# Mutating a minibinder against an Actinomadura ATP-binding protein

The binder covers the edge of a β-sheet, the helical surface beside it and several nearby loops on an ATP-binding protein from Actinomadura. All structures and binding effects described here come from computation, with no experimental measurement behind them.

The target sequence, possibly one domain of the protein, is: MVEMLPLVAEVGSVAVGRRWLRDVLEPEFGEGHPKVDDTLQALSEVLTNAVLYGTGRHVRVTCTVDGDGAEVAVHNDGRAGGMRPQRQNAAPDAEGGRGLDLVAAFSDQWGIKLIPPDEVKVWFRVRFA

The starting minibinder, 63 residues long, is: GIKFEIDENGTIDITMTKEEWENQPEELKRLFKIALGNLPDPSETGFSFVRETLREIEKLIAQ

Co-folded model of the target and the binder:
Amino acid sequence: MVEMLPLVAEVGSVAVGRRWLRDVLEPEFGEGHPKVDDTLQALSEVLTNAVLYGTGRHVRVTCTVDGDGAEVAVHNDGRAGGMRPQRQNAAPDAEGGRGLDLVAAFSDQWGIKLIPPDEVKVWFRVRFA
Amino acid sequence: GIKFEIDENGTIDITMTKEEWENQPEELKRLFKIALGNLPDPSETGFSFVRETLREIEKLIAQ
Repeated sequence: MVEMLPLVAEVGSVAVGRRWLRDVLEPEFGEGHPKVDDTLQALSEVLTNAVLYGTGRHVRVTCTVDGDGAEVAVHNDGRAGGMRPQRQNAAPDAEGGRGLDLVAAFSDQWGIKLIPPDEVKVWFRVRFA
Repeated sequence: GIKFEIDENGTIDITMTKEEWENQPEELKRLFKIALGNLPDPSETGFSFVRETLREIEKLIAQ
């Protein structure tokens, strides 16, 4: 089962994405499942990075449920979806880098796919039981 | 180890487990964080920097 949510690349969309993902995961794995909150926190980190540092006006969140696990991915389509001014960040700081430690702490596997010319997918996988 | 693939179209695909990430030296983790903090750079120069940084990481992992 694959679910997809298109979002406008703005800060308010992070909360929308978290609520959406909860609504996808809880029916599949149980209301109040302890790993659902962990998965939402990992999504918040990845989605915040895409919103703050992404180039496109839109991002897409996908959730693929397969058996006892789920893959969550954030897709930044780059310039194909239109451009917005990049936020003013010259280089990542300690806060920017800490999102990866949180993703790694909450997921069994994660990855990054860079597709030329400027498409980016960041994904992580959680096993619920 | 860490799976690091580059295909014929220039697509870079990196996959790692929780254990693999936790076992990396801190300097390697820092390079990943620097590269990924620049990933959504709209300029071609920024994307080239990320690509070059990821290739340097690939060399360090291979050692």

The binder's second strand pairs with the target strand running from Trp110 to Leu114, and its three helices contact the surroundings. Each round mutates the baseline, meaning the best design so far, and is compared with it.

## The second helix and its neighbours

Round 1 makes G37K in the binder's second helix, where glycine only grazes target Pro92. Predicted binding is essentially unchanged, and the baseline stays. Lysine reaches target Tyr53, but binder Pro42 loses target Gln86, so gain and loss may cancel.

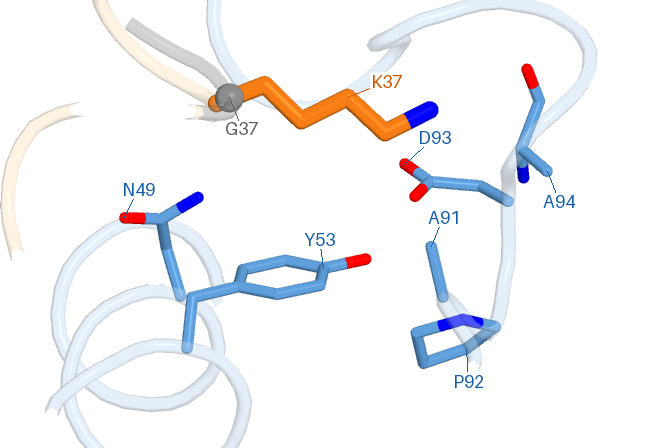
Binder mutation G37K near target Tyr53 and Pro92, with the old side chain gray, the new one orange and target residues blue. In every panel, a dashed line is a polar contact in that particular model; the description keeps to bonds found in a majority of the models.

Round 2 tries F32D+K33F. Binder Phe32 has no consistent target contact, while Lys33 lies against target Gly97 and forms a salt bridge with Asp101. The variant is a poorer predicted binder and is dropped. It cannot be placed reliably on the target. Phenylalanine cannot make the salt bridge, and aspartate might disturb the binder's own packing, but these possibilities are not separated.

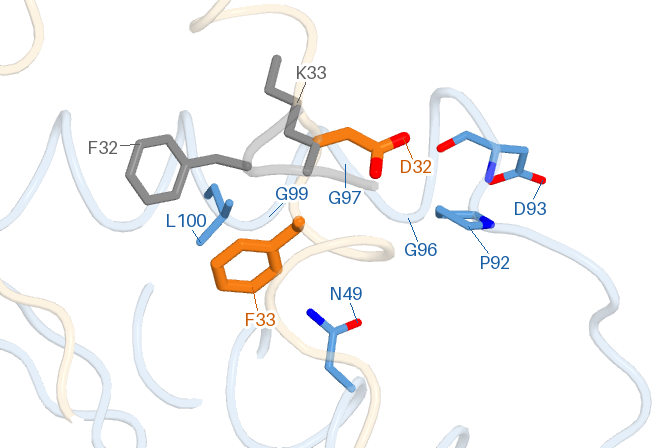
F32D+K33F, laid onto the earlier design's pose, near target Gly97 and Leu100.

Round 3 replaces the same salt-bridging lysine through K33R. Predicted binding is about the same, so lysine stays. Arginine keeps both contacts, with target Gly97 and Asp101, suggesting that either long, positive side chain serves.

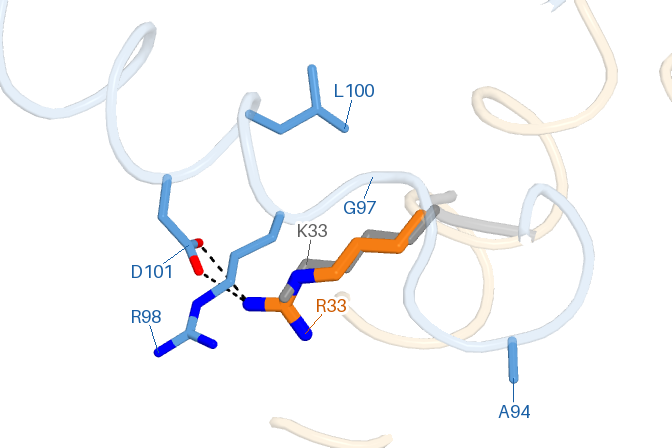
K33R beside target Gly97 and Asp101.

## The flanking helices and the strand edge

Round 4 combines K18I+V50I. Binder Lys18, in the first helix, rests on target Ala105, hydrogen-bonds to its backbone and pairs backbone to backbone with Asp108. Binder Val50, in the third helix, brushes target Leu114. The predicted effect is negative, and the pair is discarded. The binding geometry becomes uncertain. Isoleucine lacks lysine's hydrogen-bonding tip, a plausible cost, although V50I may contribute.

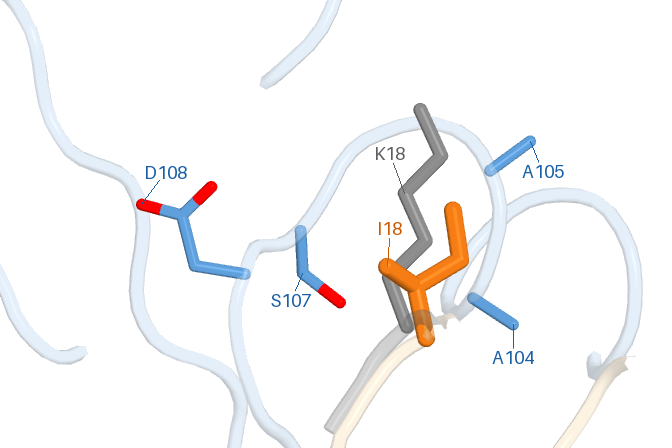
K18I near target Ala105 and Asp108.

In round 5, K33H+R51V replaces the binder lysine that pairs with target Asp101 and an arginine that skims target Pro116. Predicted binding holds level, as does the baseline. His33 hydrogen-bonds to the backbone of target Gly96 and Gly97, and Val51 makes no lasting contact. Binder Lys29 takes over the salt bridge to Asp101, which may compensate for the missing lysine.

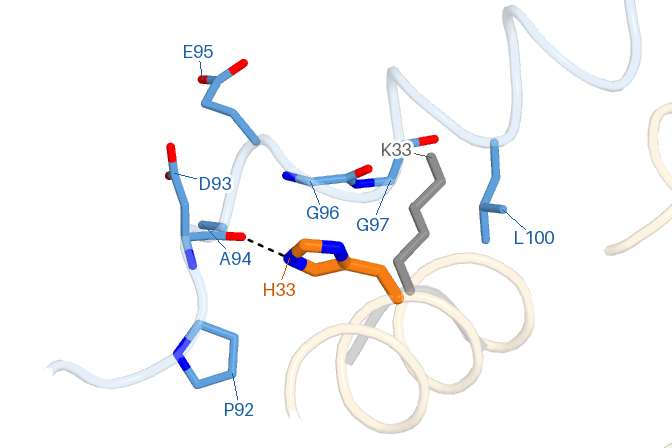
K33H beside target Gly96 and Gly97.

Round 6 tests G10Y+R51L. Binder Gly10 lightly touches target Leu114 and Pro116, and Arg51 just reaches Pro116. Predicted binding is unchanged, and neither mutation is kept. Tyrosine remains marginal, and leucine finds no regular partner. Binder Asp13 gains a salt bridge to target Lys113 while binder Thr11 loses its packing, possibly an even exchange.

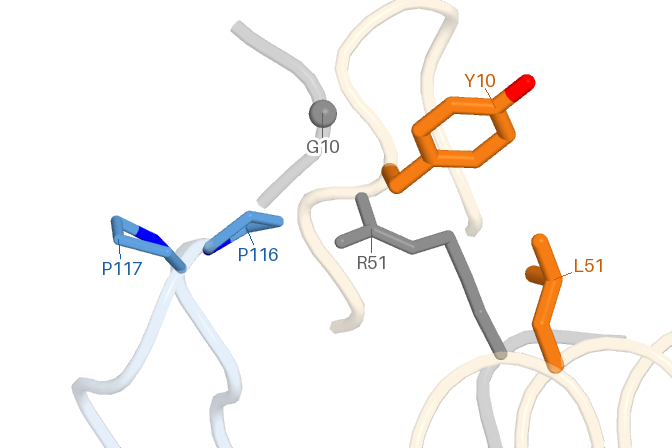
G10Y+R51L near target Pro116 and Pro117.

Round 7 introduces T11W+W21L. Binder Thr11 sits against target Lys113 and Ile115. Binder Trp21 covers target Leu100, Ala104 and Trp110 and hydrogen-bonds to Asp101. Predicted binding is much weaker, so the baseline stands. No dependable arrangement of the complex emerges. Leucine offers less nonpolar surface than tryptophan and no side-chain hydrogen bond, but crowding at position 11 could also be responsible.

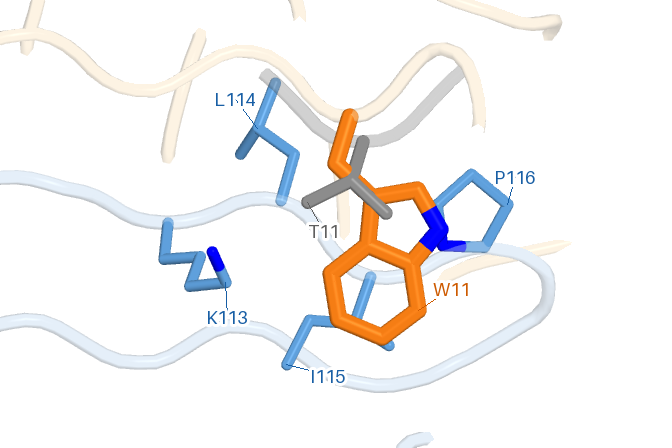
T11W beside target Lys113 and Ile115.

## The target's helical face and adjoining loops

Round 8 makes P42S in a binder loop, where proline rests against target Thr55 and Gln86. The predicted effect is neutral, and proline is retained. Serine only grazes Thr55, suggesting that this packing contributes little to the current baseline.

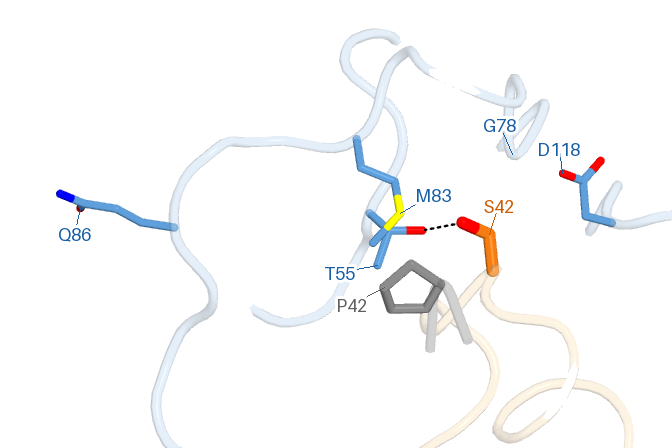
P42S near target Thr55 and Gln86.

Round 9 pairs I14V+L36F. Binder Ile14 forms a backbone hydrogen bond with target Ile112, and Leu36 contacts target Leu100 and Ile112. Predicted binding is improved, and this becomes the baseline. Val14 preserves the strand pairing. Phe36 spreads across target Val46, Asn49, Gly97, Gly99 and Leu100, and makes a backbone hydrogen bond to Asn49. Binder Pro40 also gains target Ala50. The ring probably fills this space more fully than leucine, though neither mutation is tested alone.

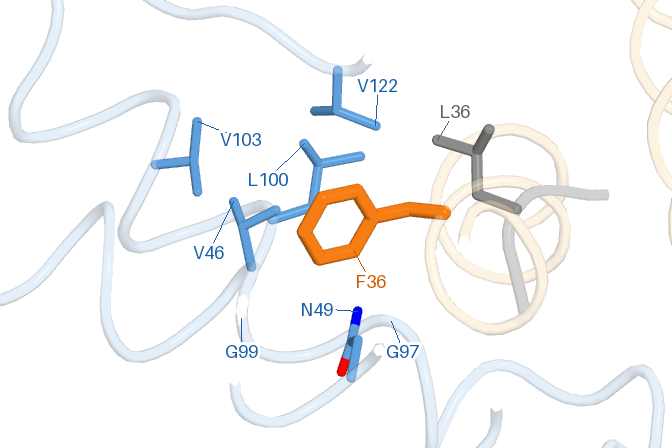
L36F among target Val46, Asn49, Gly99 and Leu100.

Round 10 adds a hydroxyl to that newly seated ring through F36Y. Predicted binding is no different overall, and phenylalanine stays. Tyrosine keeps target Asn49 and Leu100 but gives up Val46 and the glycines. A hydrogen bond to target Thr55 passes from binder Asp41 to the backbone of Pro40. The site appears to tolerate either ring.

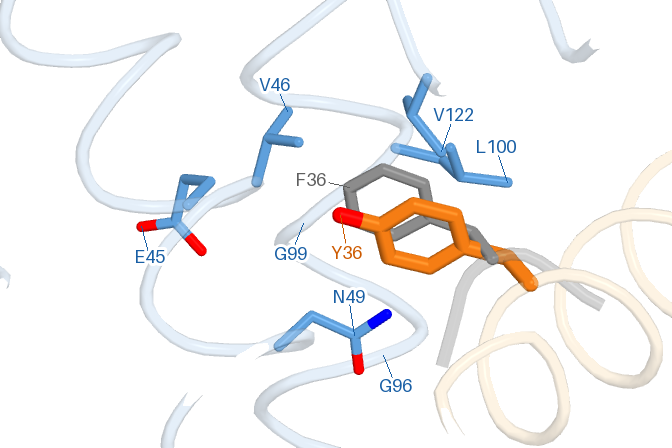
F36Y near target Val46, Asn49 and Leu100.

## The strand pairing and the rim

Round 11 makes M16W. Binder Met16 pairs with the backbone of target Trp110 and packs against that residue. The mutation is expected to reduce affinity and is not kept. Both contacts survive, but the binder shifts: its Lys18, Trp21 and Phe36 lose packing on target Ala105, Leu100 and Val46, respectively. New contacts form elsewhere, yet the bulky indole seems to force a less favorable fit.

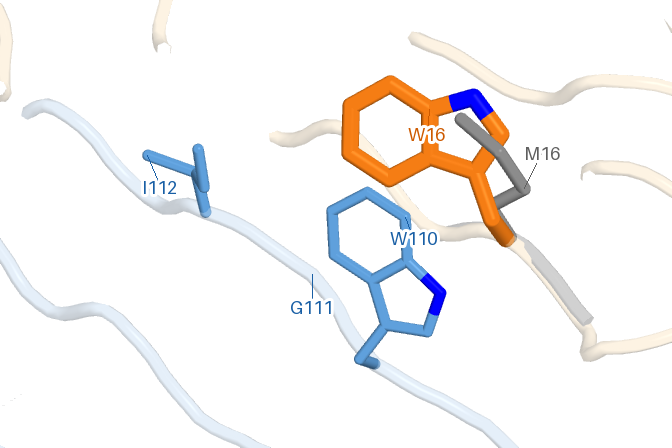
M16W beside target Trp110 and Ile112.

Round 12 revisits G37K, with binder Gly37 now lightly touching target Asn49, Tyr53, Gly96 and Gly97. Predicted binding is stronger, and Lys37 joins the baseline. It lies against Tyr53, as in round 1, but also hydrogen-bonds to the backbone of target Ala91. The background now includes I14V+L36F, which may position the helix so that the amine can reach the loop. A mutation's predicted value can thus depend on its neighbours.

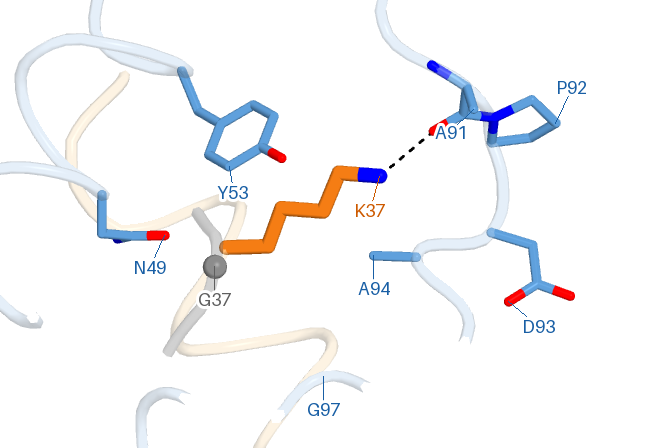
G37K with target Tyr53 and Ala91.

## The target's turn and the helices around it

Round 13 tries F47Y in the binder's third helix, where phenylalanine lies along target Leu114 through Asp118. Predicted binding is effectively unchanged, leaving the baseline in place. Tyrosine keeps Leu114, Pro117 and Asp118 and hydrogen-bonds to the backbone of target Ile115. That bond may simply offset the packing lost on Ile115 and Pro116.

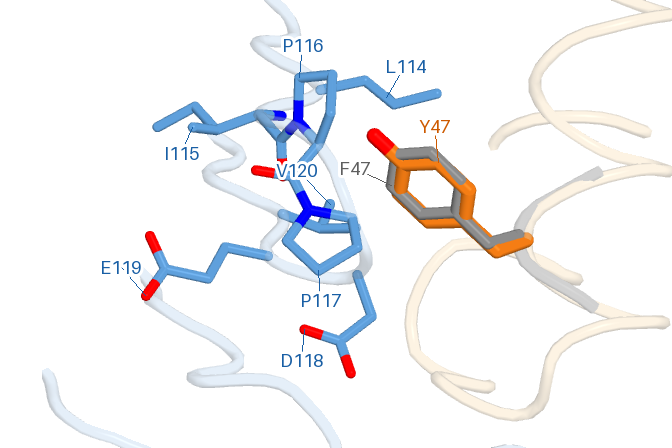
F47Y along target Leu114 through Asp118.

Round 14 combines F47A+V50K, replacing that same ring and a binder valine that now packs against target Leu114. The result is a poorer predicted binder, and it is set aside. Ala47 has no persistent contact, and Lys50 only brushes target Val120. Both mutations remove nonpolar cover from Leu114, so either could account for the decline.

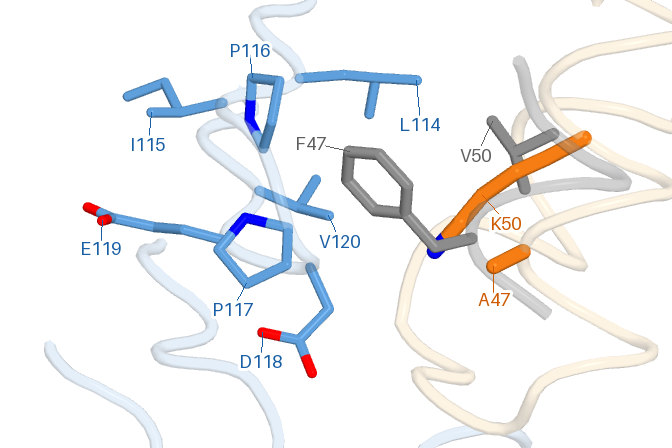
F47A+V50K near target Leu114, Pro117 and Val120.

In round 15, K33V replaces the binder lysine that lies against target Leu100 and pairs with Asp101. Predicted binding is reduced, so lysine remains. Valine makes only glancing contacts, and binder Lys37 loses its hydrogen bond to target Ala91. Unlike arginine or histidine, valine offers no polar group, and no substitute salt bridge appears, which likely explains the difference.

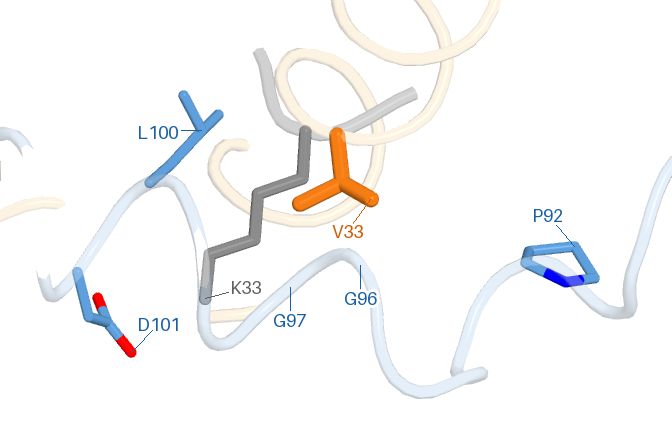
K33V near target Leu100 and Asp101.

Round 16 tests L39N+F47V. Binder Leu39 contacts target Ile112 and Val120, while Phe47 covers target Leu114 through Asp118. The predicted effect is strongly negative, and both mutations are dropped. The binder shifts, Asn39 just reaches target Tyr53 and Pro85, and Val47 retains only Asp118. Binder Lys37 again loses its bond to target Ala91. Weakening both nonpolar contacts together may unseat the binder, though their shares are unknown.

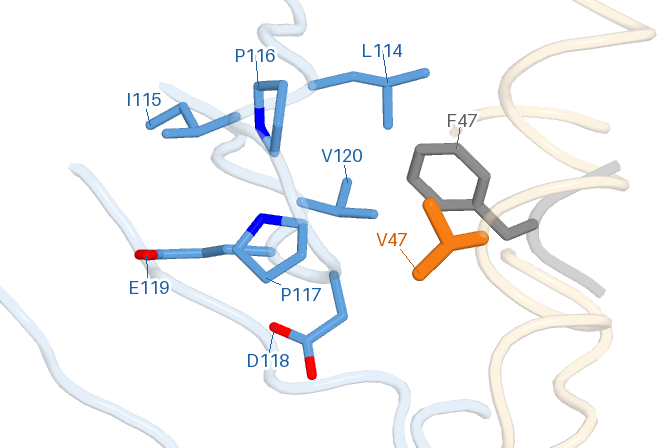
F47V near target Leu114 and Asp118.

Round 17 makes M16L+L39A, replacing the binder methionine on target Trp110 and the leucine on target Ile112 and Val120. The pair is expected to enhance affinity and becomes the baseline. Leu16 keeps methionine's contacts. Ala39 still touches Val120 and makes a backbone hydrogen bond to target Asn76. Binder Phe36 gains target Gly99 and Val122, and binder Phe32 gains Trp110. Smaller side chains may let the second helix settle closer, but neither mutation can be credited alone. Losing Leu39 is evidently tolerable in this combination.

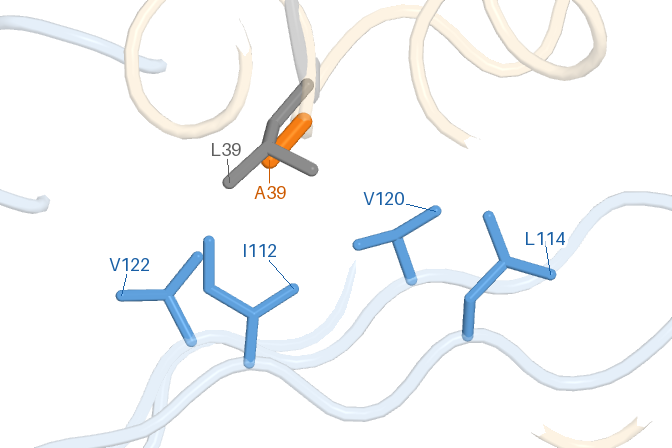
L39A near target Ile112, Val120 and Val122.

## What the target's surface favors

The best design overall carries I14V+M16L+L36F+G37K+L39A. It is a much better predicted binder than the starting design, and its interface is modelled with confidence.

Its sequence is: GIKFEIDENGTIDVTLTKEEWENQPEELKRLFKIAFKNAPDPSETGFSFVRETLREIEKLIAQ

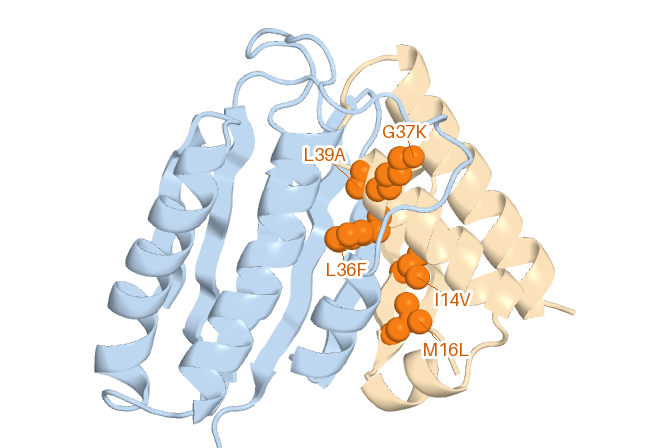
The whole final complex, with the target pale blue, the binder pale orange and side chains that differ from the start shown as orange spheres.

The predictions favor a strand whose positions 12, 14 and 16 pair with the backbone of target Leu114, Ile112 and Trp110. Position 16 suits a moderate nonpolar side chain, leucine or methionine, and disfavors tryptophan.

On the second helix, they favor an aromatic ring at 36 against target Asn49 and Leu100, with lysine at 37 reaching Tyr53 and the Ala91 backbone. Alanine suits 39, at least alongside Leu16. Position 33 accepts lysine or arginine facing target Asp101, or histidine when binder Lys29 supplies the salt bridge.

On the flanks, the predictions support keeping binder Lys18 by target Ala105, Trp21 over Leu100 and Trp110, an aromatic ring at 47 along the Leu114 to Asp118 turn, and a nonpolar residue at 50 on Leu114. The evidence for these comes mostly from paired mutations and is less certain. Binder positions 10, 42 and 51 appear tolerant but offer no predicted gain. The changes to avoid are excess bulk at 16, nonpolar side chains at 33 and combinations that strip the ring from 21 or 47.